Client: The target is a TipAS antibiotic-recognition domain-containing protein: MDVMLQGFNDAYEAEVVERWGRAAFEASNQWWHGKSVHQQLDWKSNAEALLTRWREIQEEGHEPDSVVAQEHAAVHLDWFAAIPGTPMHDGDEEKSAAMLLGAADQYESDPDFHLSFGGAAAARFAAAALRSHVQQH

The starting nanobody, numbered sequentially like the target, is: QVQLVESGGGLVQPGGSLRLSCAASGFTISDNGMYWVRQAPGKGPEWLSHMTPGGGLTKYTDSVKGRFTISRDNAKNTLYLQMNSLKPDDTAVYYCVANSFDTGIERYWGQGTQVTVSS

Here is the predicted structure of the unmutated complex.
């Protein structure tokens, strides 16, 4: 399950700390709990729409390095950068590339992410597109 | 209610400089992904530069890298594009674009500002 899509709540503390460290969890958890319930629901809905758009692009037959796919990769990067505690938010280019590549690996290999994308094909497509995005920089 | 208003375009000679501004209202630019896009006559849009939320990462397409600089002033809620060493091929309408996540995934475009690079 993608804890970044769930907003770093208390139920995922151990997973977030293991993957991204205590400081990242504390920043994102504080940010998450600063939201109203409606804002939390909006964030989750936007995260679901982000993943659904990957499936639409994949089903439309676009290549991972196409303009359409790379525009959505930029949206996905912006989504991470909006979360305090991520290296994208902090402007660390090397750690940001590493985190994007790590996310791509998770999307490709984790069955919970395949379900979240609406299928393994969409998750693998998104992974390929995010890797391509990192390589172009 | 979201508005993006570009300004600072005009006629400039090759080798000259221009600074474009994009005044944003209805949202906070630092919370959103911001872009500069241009469209030359008879061509498709070209995505030139990207600044992520928080301003932590900036990216440029190869055709402008080293010549153009994206920046912002959070107090003025304004995005900038500094354009140096301008060439006739830079002639285009320049647009400011925002990605917003507040009420869904939305993309907003300004009306554009004309830049003409000619002798």
């Amino acid at each position: 399950m993608d804890v970044m899509l769930q907003g770093f709540n208390d139920a995922y503390e151990a997973e977030v700390v293991e993957r991204w460290g205590r400081a990242a969890f504390e920043a994102s958890n504080q940010w998450w709990h600063g939201k109203s319930v409606h804002q939390q629901l909006d964030w989750k809905s936007n995260a679901e729409a982000l993943l659904t758009r990957w499936r639409e692009i994949q089903e439309e037959g676009h290549e991972p390095d196409s303009v359409v796919a790379q525009e959505h990769a930029a949206v996905h990067l912006d989504w991470f950068a909006a979360i305090p505690g991520t290296p994208m938010h902090d402007g660390d280019e090397e750690k940001s590339a590493a985190m994007l590549l790590g996310a791509a690996d998770q999307y490709e290999s984790d069955p919970d992410f395949h379900l979240s994308f609406g299928g393994a094909a969409a998750a693998r497509f998104a992974a390929a597109a995010l890797r391509s995005h990192v390589q172009q920089h | 209610q979201v508005q993006l208003v570009e300004s600072g375009g005009g006629l400039v000679q090759p080798g000259g400089s221009l600074r474009l501004s994009c005044a944003a209202s209805g949202f906070t630019i630092s919370d959103n992904g911001m872009y500069w896009v241009r469209q030359a006559p008879g061509k498709g849009p070209e995505w030139l530069s990207h600044m992520t939320p928080g301003g932590g990462l900036t990216k440029y397409t190869d055709s402008v890298k080293g010549r153009f600089t994206i920046s912002r002033d959070n107090a003025k809620n304004t995005l900038y594009l500094q354009m140096n060493s301008l060439k006739p091929d830079d002639t285009a309408v320049y647009y400011c674009v925002a990605n917003s996540f507040d009420t869904g995934i939305e993309r907003y475009w300004g009306q554009g500002t004309q830049v003409t690079v000619s002798s």

Consultant: All structures and binding effects here are predicted; none is measured.

Client: Binder H50, in CDR2, rests against target A74 and hydrogen-bonds to D78. With H50K, would you call the result a stronger or weaker binder?

Consultant: Much weaker, by prediction, so the starting design remains the reference, our best so far. No reliable pose emerges. Lysine's charge suits aspartate, but it probably cannot reproduce the ring's fit.

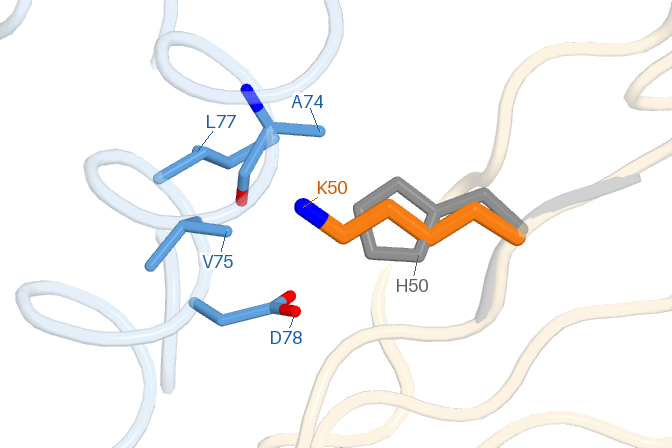
H50K laid onto the earlier pose, with the old side chain gray, the new one orange, and target A74, V75, L77 and D78 blue. Dashes in these pictures mark polar contacts in a single prediction; the description keeps to bonds found in a majority of the models.

Client: Binder I105, in CDR3, touches target A49 and L50. What would you expect from I105V?

Consultant: Expect roughly unchanged binding; the reference stays. Valine keeps target A49 but loses L50, and binder G104 loses its backbone hydrogen bond to target N46. Those two contacts seem dispensable here.

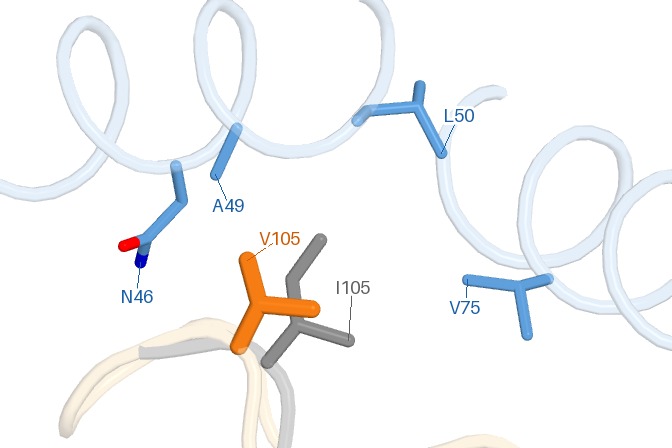
I105V beside target N46, A49, L50 and V75.

Client: Binder Y35, in CDR1, lies against target A74 and hydrogen-bonds to D78. Would Y35K be a gain or a loss?

Consultant: A predicted loss, and the pose becomes uncertain. A flexible amine presumably substitutes poorly for a ring that both packs and positions a hydroxyl.

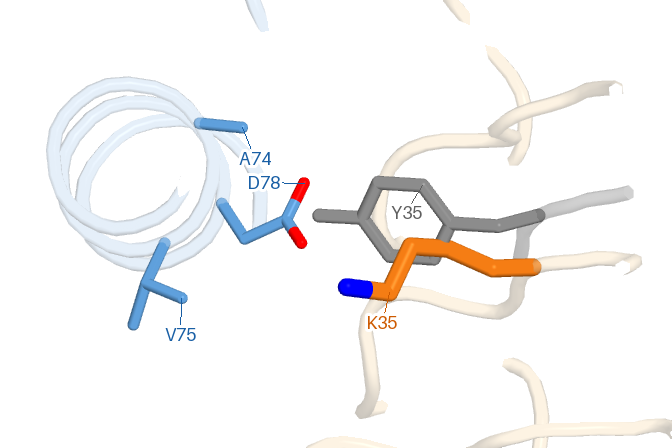
Y35K with target A74, V75 and D78.

Client: Binder P53, in CDR2, sits against target D78, A81 and A82. Does P53N improve recognition?

Consultant: No, predicted recognition worsens. There is no dependable pose to inspect, but a polar amide may be ill suited to these helical alanines.

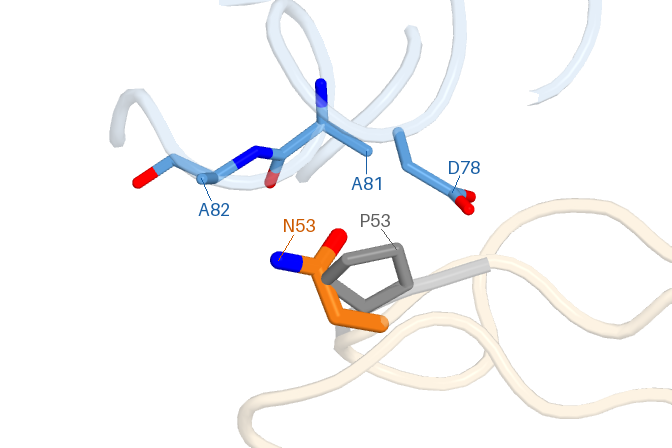
P53N near target D78, A81 and A82.

Client: Binder L57, in CDR2, contacts target L77, M88, G91 and E93. Does the L57T variant hold on as well as before?

Consultant: No, it is modelled to hold on far less well, with no clear placement. Threonine is probably too short and polar to span that patch.

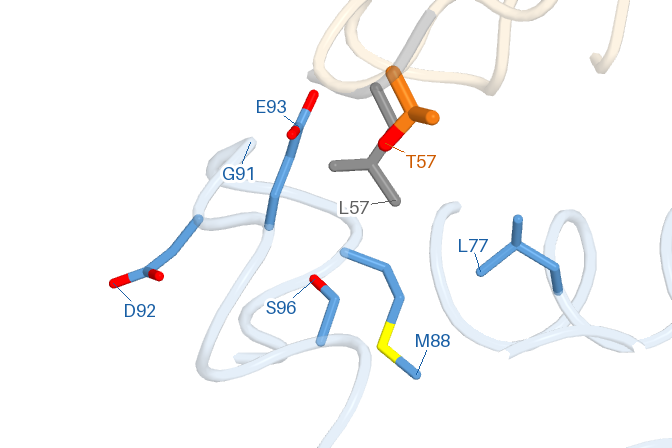
L57T with target L77, M88, G91 and E93.

Client: Back to binder P53, against target D78, A81 and A82. Would P53A make a stronger or weaker binder?

Consultant: Neither; the prediction is comparable, and the reference keeps proline. Alanine touches only target A81. Binder W47 and H50 lose packing against target E71 and A74 respectively, and binder R107 loses its salt bridge to target E71. A small nonpolar residue apparently suffices in this design.

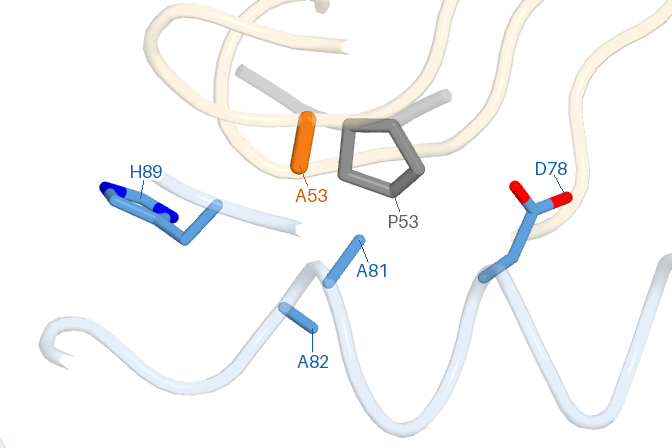
P53A with target D78, A81, A82 and H89.

Client: What would you expect from L57N, replacing the leucine that meets target L77, M88, G91 and E93?

Consultant: Expect much weaker binding, likely, with no trustworthy pose. Asparagine branches much like leucine but is polar, so together with threonine it suggests a need for hydrophobic bulk.

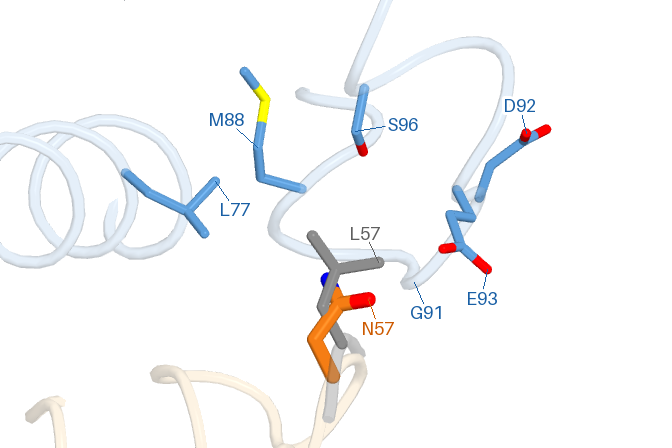
L57N beside target L77, M88, G91 and E93.

Client: Would H50N, changing the histidine that meets target A74 and D78, be a gain or a loss?

Consultant: A large computed loss, leaving the contacts unresolved. Asparagine and lysine can both donate hydrogen bonds, so histidine's shape and reach probably matter too.

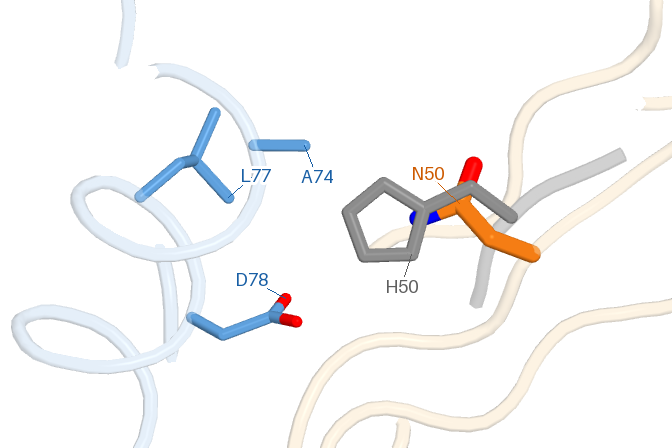
H50N near target A74, L77 and D78.

Client: Y35D replaces the tyrosine contacting target A74 and D78. Does it improve recognition?

Consultant: No, predicted recognition worsens sharply, and no pose is convincing. Like lysine, aspartate gives up the ring; it may also repel target D78, which would account for the larger drop.

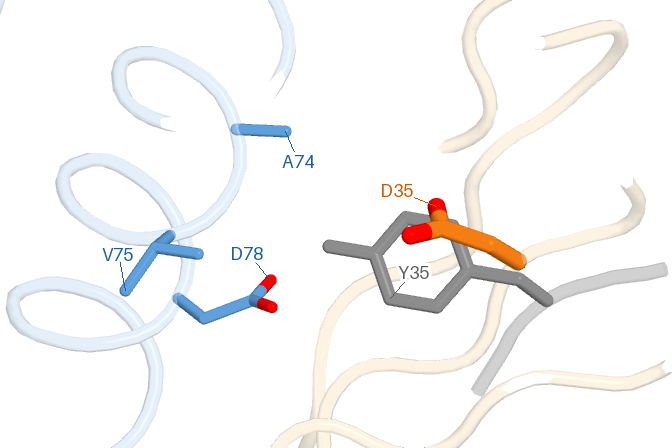
Y35D beside target A74, V75 and D78.

Client: Binder R107, in CDR3, forms a salt bridge with target E71. Does the R107K variant hold on as well as before?

Consultant: Yes, and far better in the prediction, so it becomes the reference. Lysine gives up the salt bridge and only grazes target V75. These contacts do not explain the gain, though a slimmer side chain might let its neighbours settle better.

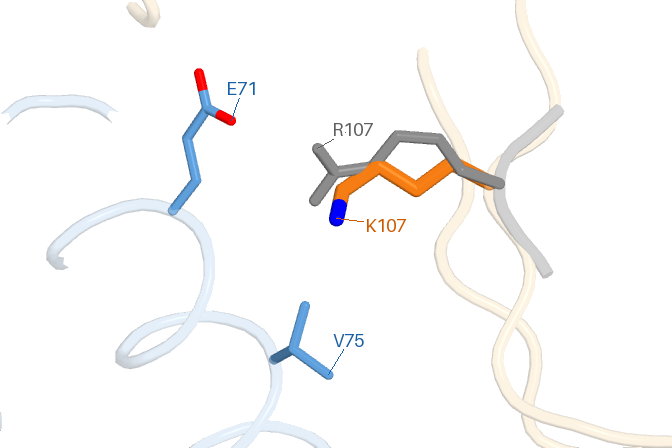
R107K with target E71 and V75.

Client: Binder F101, in CDR3, nestles against target V75, D78 and W79, and its backbone hydrogen-bonds to N46. With F101K added, would you call the binder stronger or weaker?

Consultant: Much weaker than the new reference, as computed. Lysine finds no lasting contact. Binder D102 gains a backbone hydrogen bond to target N46, but target D78 loses its hydrogen bond from binder Y35 and its packing with binder H50, while binder P53 leaves target A81. The phenyl ring probably anchors the surrounding interface.

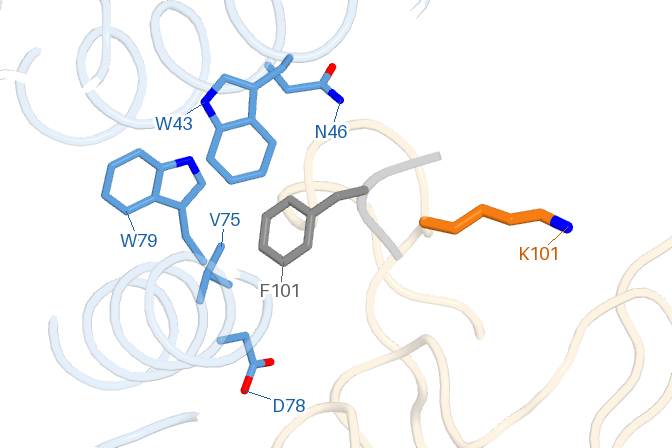
F101K among target W43, N46, V75, D78 and W79.

Client: Binder T103, in CDR3, just brushes target N46. What would you expect from T103S?

Consultant: Expect about the same binding, so this step is not carried forward. Serine makes no persistent contact, and binder L57 slips off target L77. Threonine's methyl group seems to contribute little.

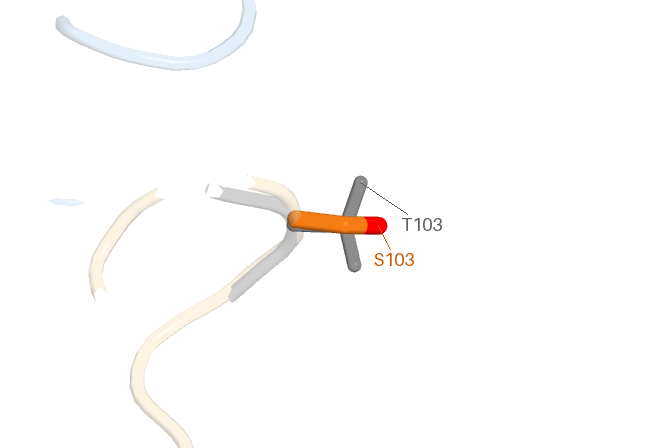
T103S, with no target residue close enough to draw.

Client: Binder G33, in CDR1, lightly touches target D78. Would G33L be a gain or a loss?

Consultant: A large predicted loss, without a settled pose. There may be no room for a bulky side chain so near target D78 and its hydrogen-bond partners.

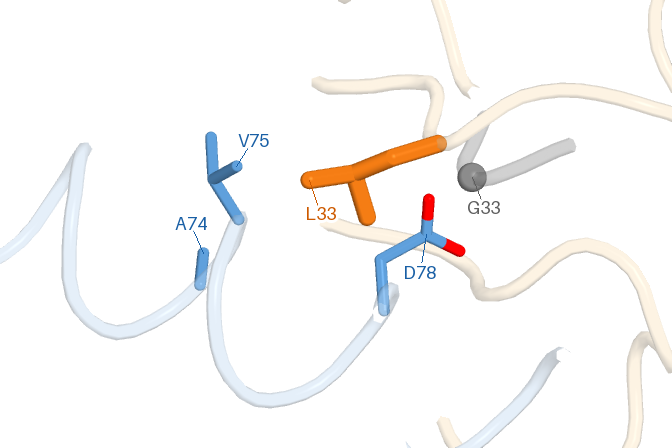
G33L near target A74, V75 and D78.

Client: Does P53Y, at the proline resting on target D78, A81 and A82, improve recognition?

Consultant: No, modelled recognition is far worse. Tyrosine makes a backbone hydrogen bond to target D78 and touches A82. However, binder T52 loses target A81, and binder N99 loses its hydrogen bond to target D78. The large ring probably displaces its neighbours.

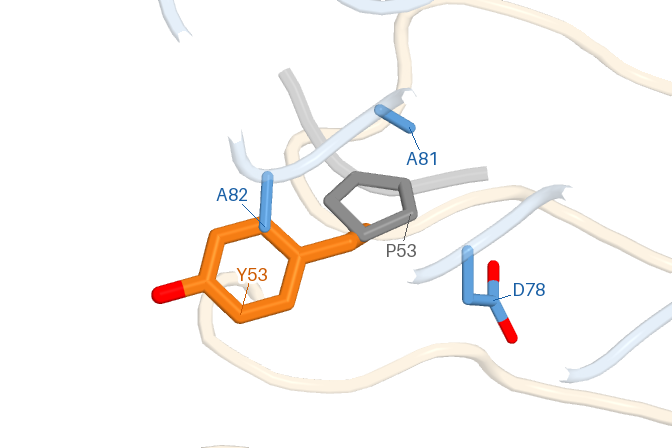
P53Y with target D78, A81 and A82.

Client: Now take P53A with K107 present in the binder, again changing the proline against target D78, A81 and A82. Does it hold on as well as the reference?

Consultant: No, it is predicted to hold on far less well. Alanine again touches only target A81, and binder G104 loses its backbone hydrogen bond to target N46. This mutation is neutral in the starting design, so the improved fit may depend more on proline's rigidity and packing. Tolerance in one design need not transfer to another.

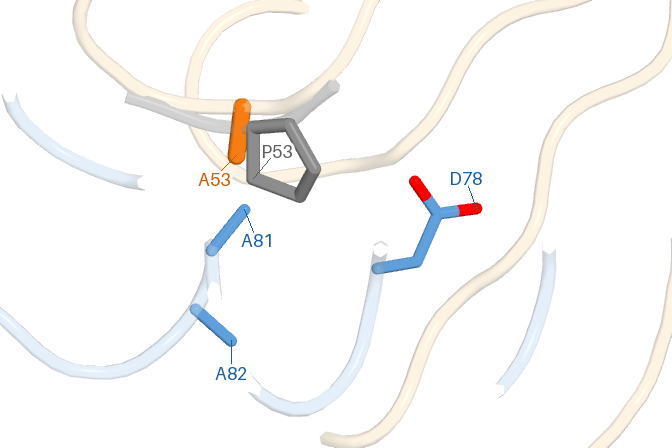
P53A beside target D78, A81 and A82.

Client: With G33P, at the glycine that skims target D78, would the binder be stronger or weaker?

Consultant: Much weaker, by prediction, and its placement is unclear. Proline adds bulk and restricts the backbone. Taken with leucine, it suggests that glycine's small size or flexibility is needed.

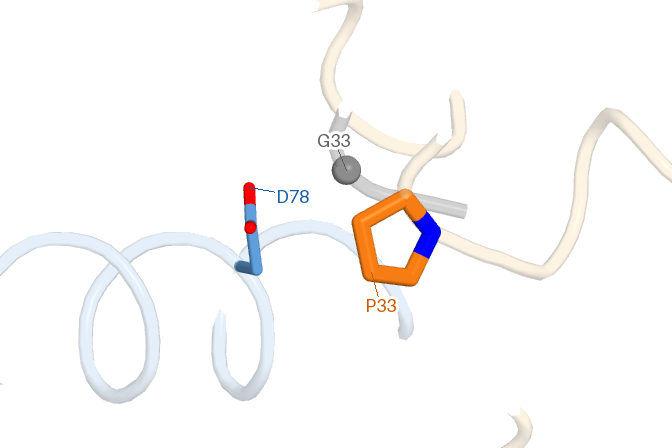
G33P near target D78.

Client: Binder E106, in CDR3, has no stable contact with the target. What would you expect from E106R?

Consultant: Expect stronger binding, probably; this becomes the reference. Arginine makes no stable contact either. Binder P53 and L57 lose target A82 and L77 respectively, and binder G104 loses its backbone hydrogen bond to target N46. The contacts therefore don't explain the gain. Reversing the charge might suit a target surface bearing acidic D42, E71 and D78.

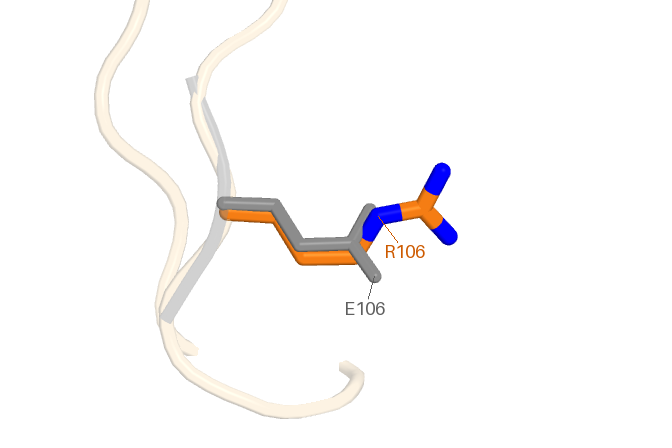
E106R, with no target residue near enough to show.

Client: Which design comes out best overall?

Consultant: R107K+E106R, predicted to bind far better than the start, with a confidently modelled interface. Its sequence is: QVQLVESGGGLVQPGGSLRLSCAASGFTISDNGMYWVRQAPGKGPEWLSHMTPGGGLTKYTDSVKGRFTISRDNAKNTLYLQMNSLKPDDTAVYYCVANSFDTGIRKYWGQGTQVTVSS

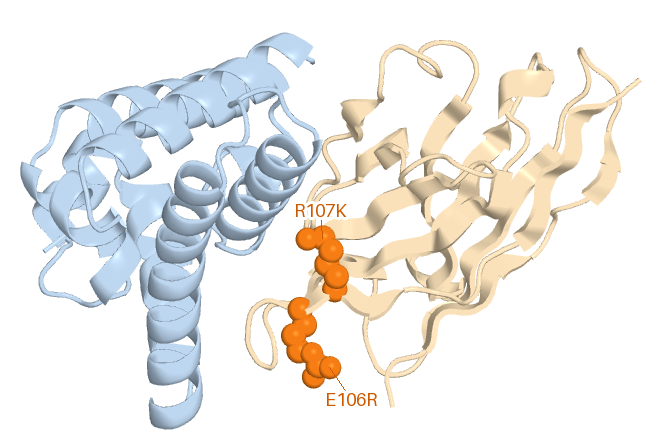
The whole final complex, with the target pale blue, the binder pale orange and the R107K+E106R side chains as orange spheres.

Client: What does this target want from a binder?

Consultant: The predictions favor hydrogen bonds to target D78 from binder Y35, H50 and N99, with the tyrosine and histidine rings also resting on target A74. Around that centre they favor hydrophobic side chains: aromatic binder F101 against target V75 and W79, and binder L57 against target M88, G91 and E93. Binder W47 meets target E71, and binder K59 meets target H133 and H137, though no step varies these two binder residues or N99.

Elsewhere on the binder, they favor glycine at 33, compact proline at 53, lysine over arginine at 107, and arginine over glutamate at 106, the last two without a clear explanation in the contacts. Slight trimming at 103 or 105 appears tolerated in the designs tried. The predictions argue against crowding 33 or 53, making 57 polar, or trading the rings at 35, 50 and 101 for charged or small polar side chains, even a lysine whose charge seems to match target D78.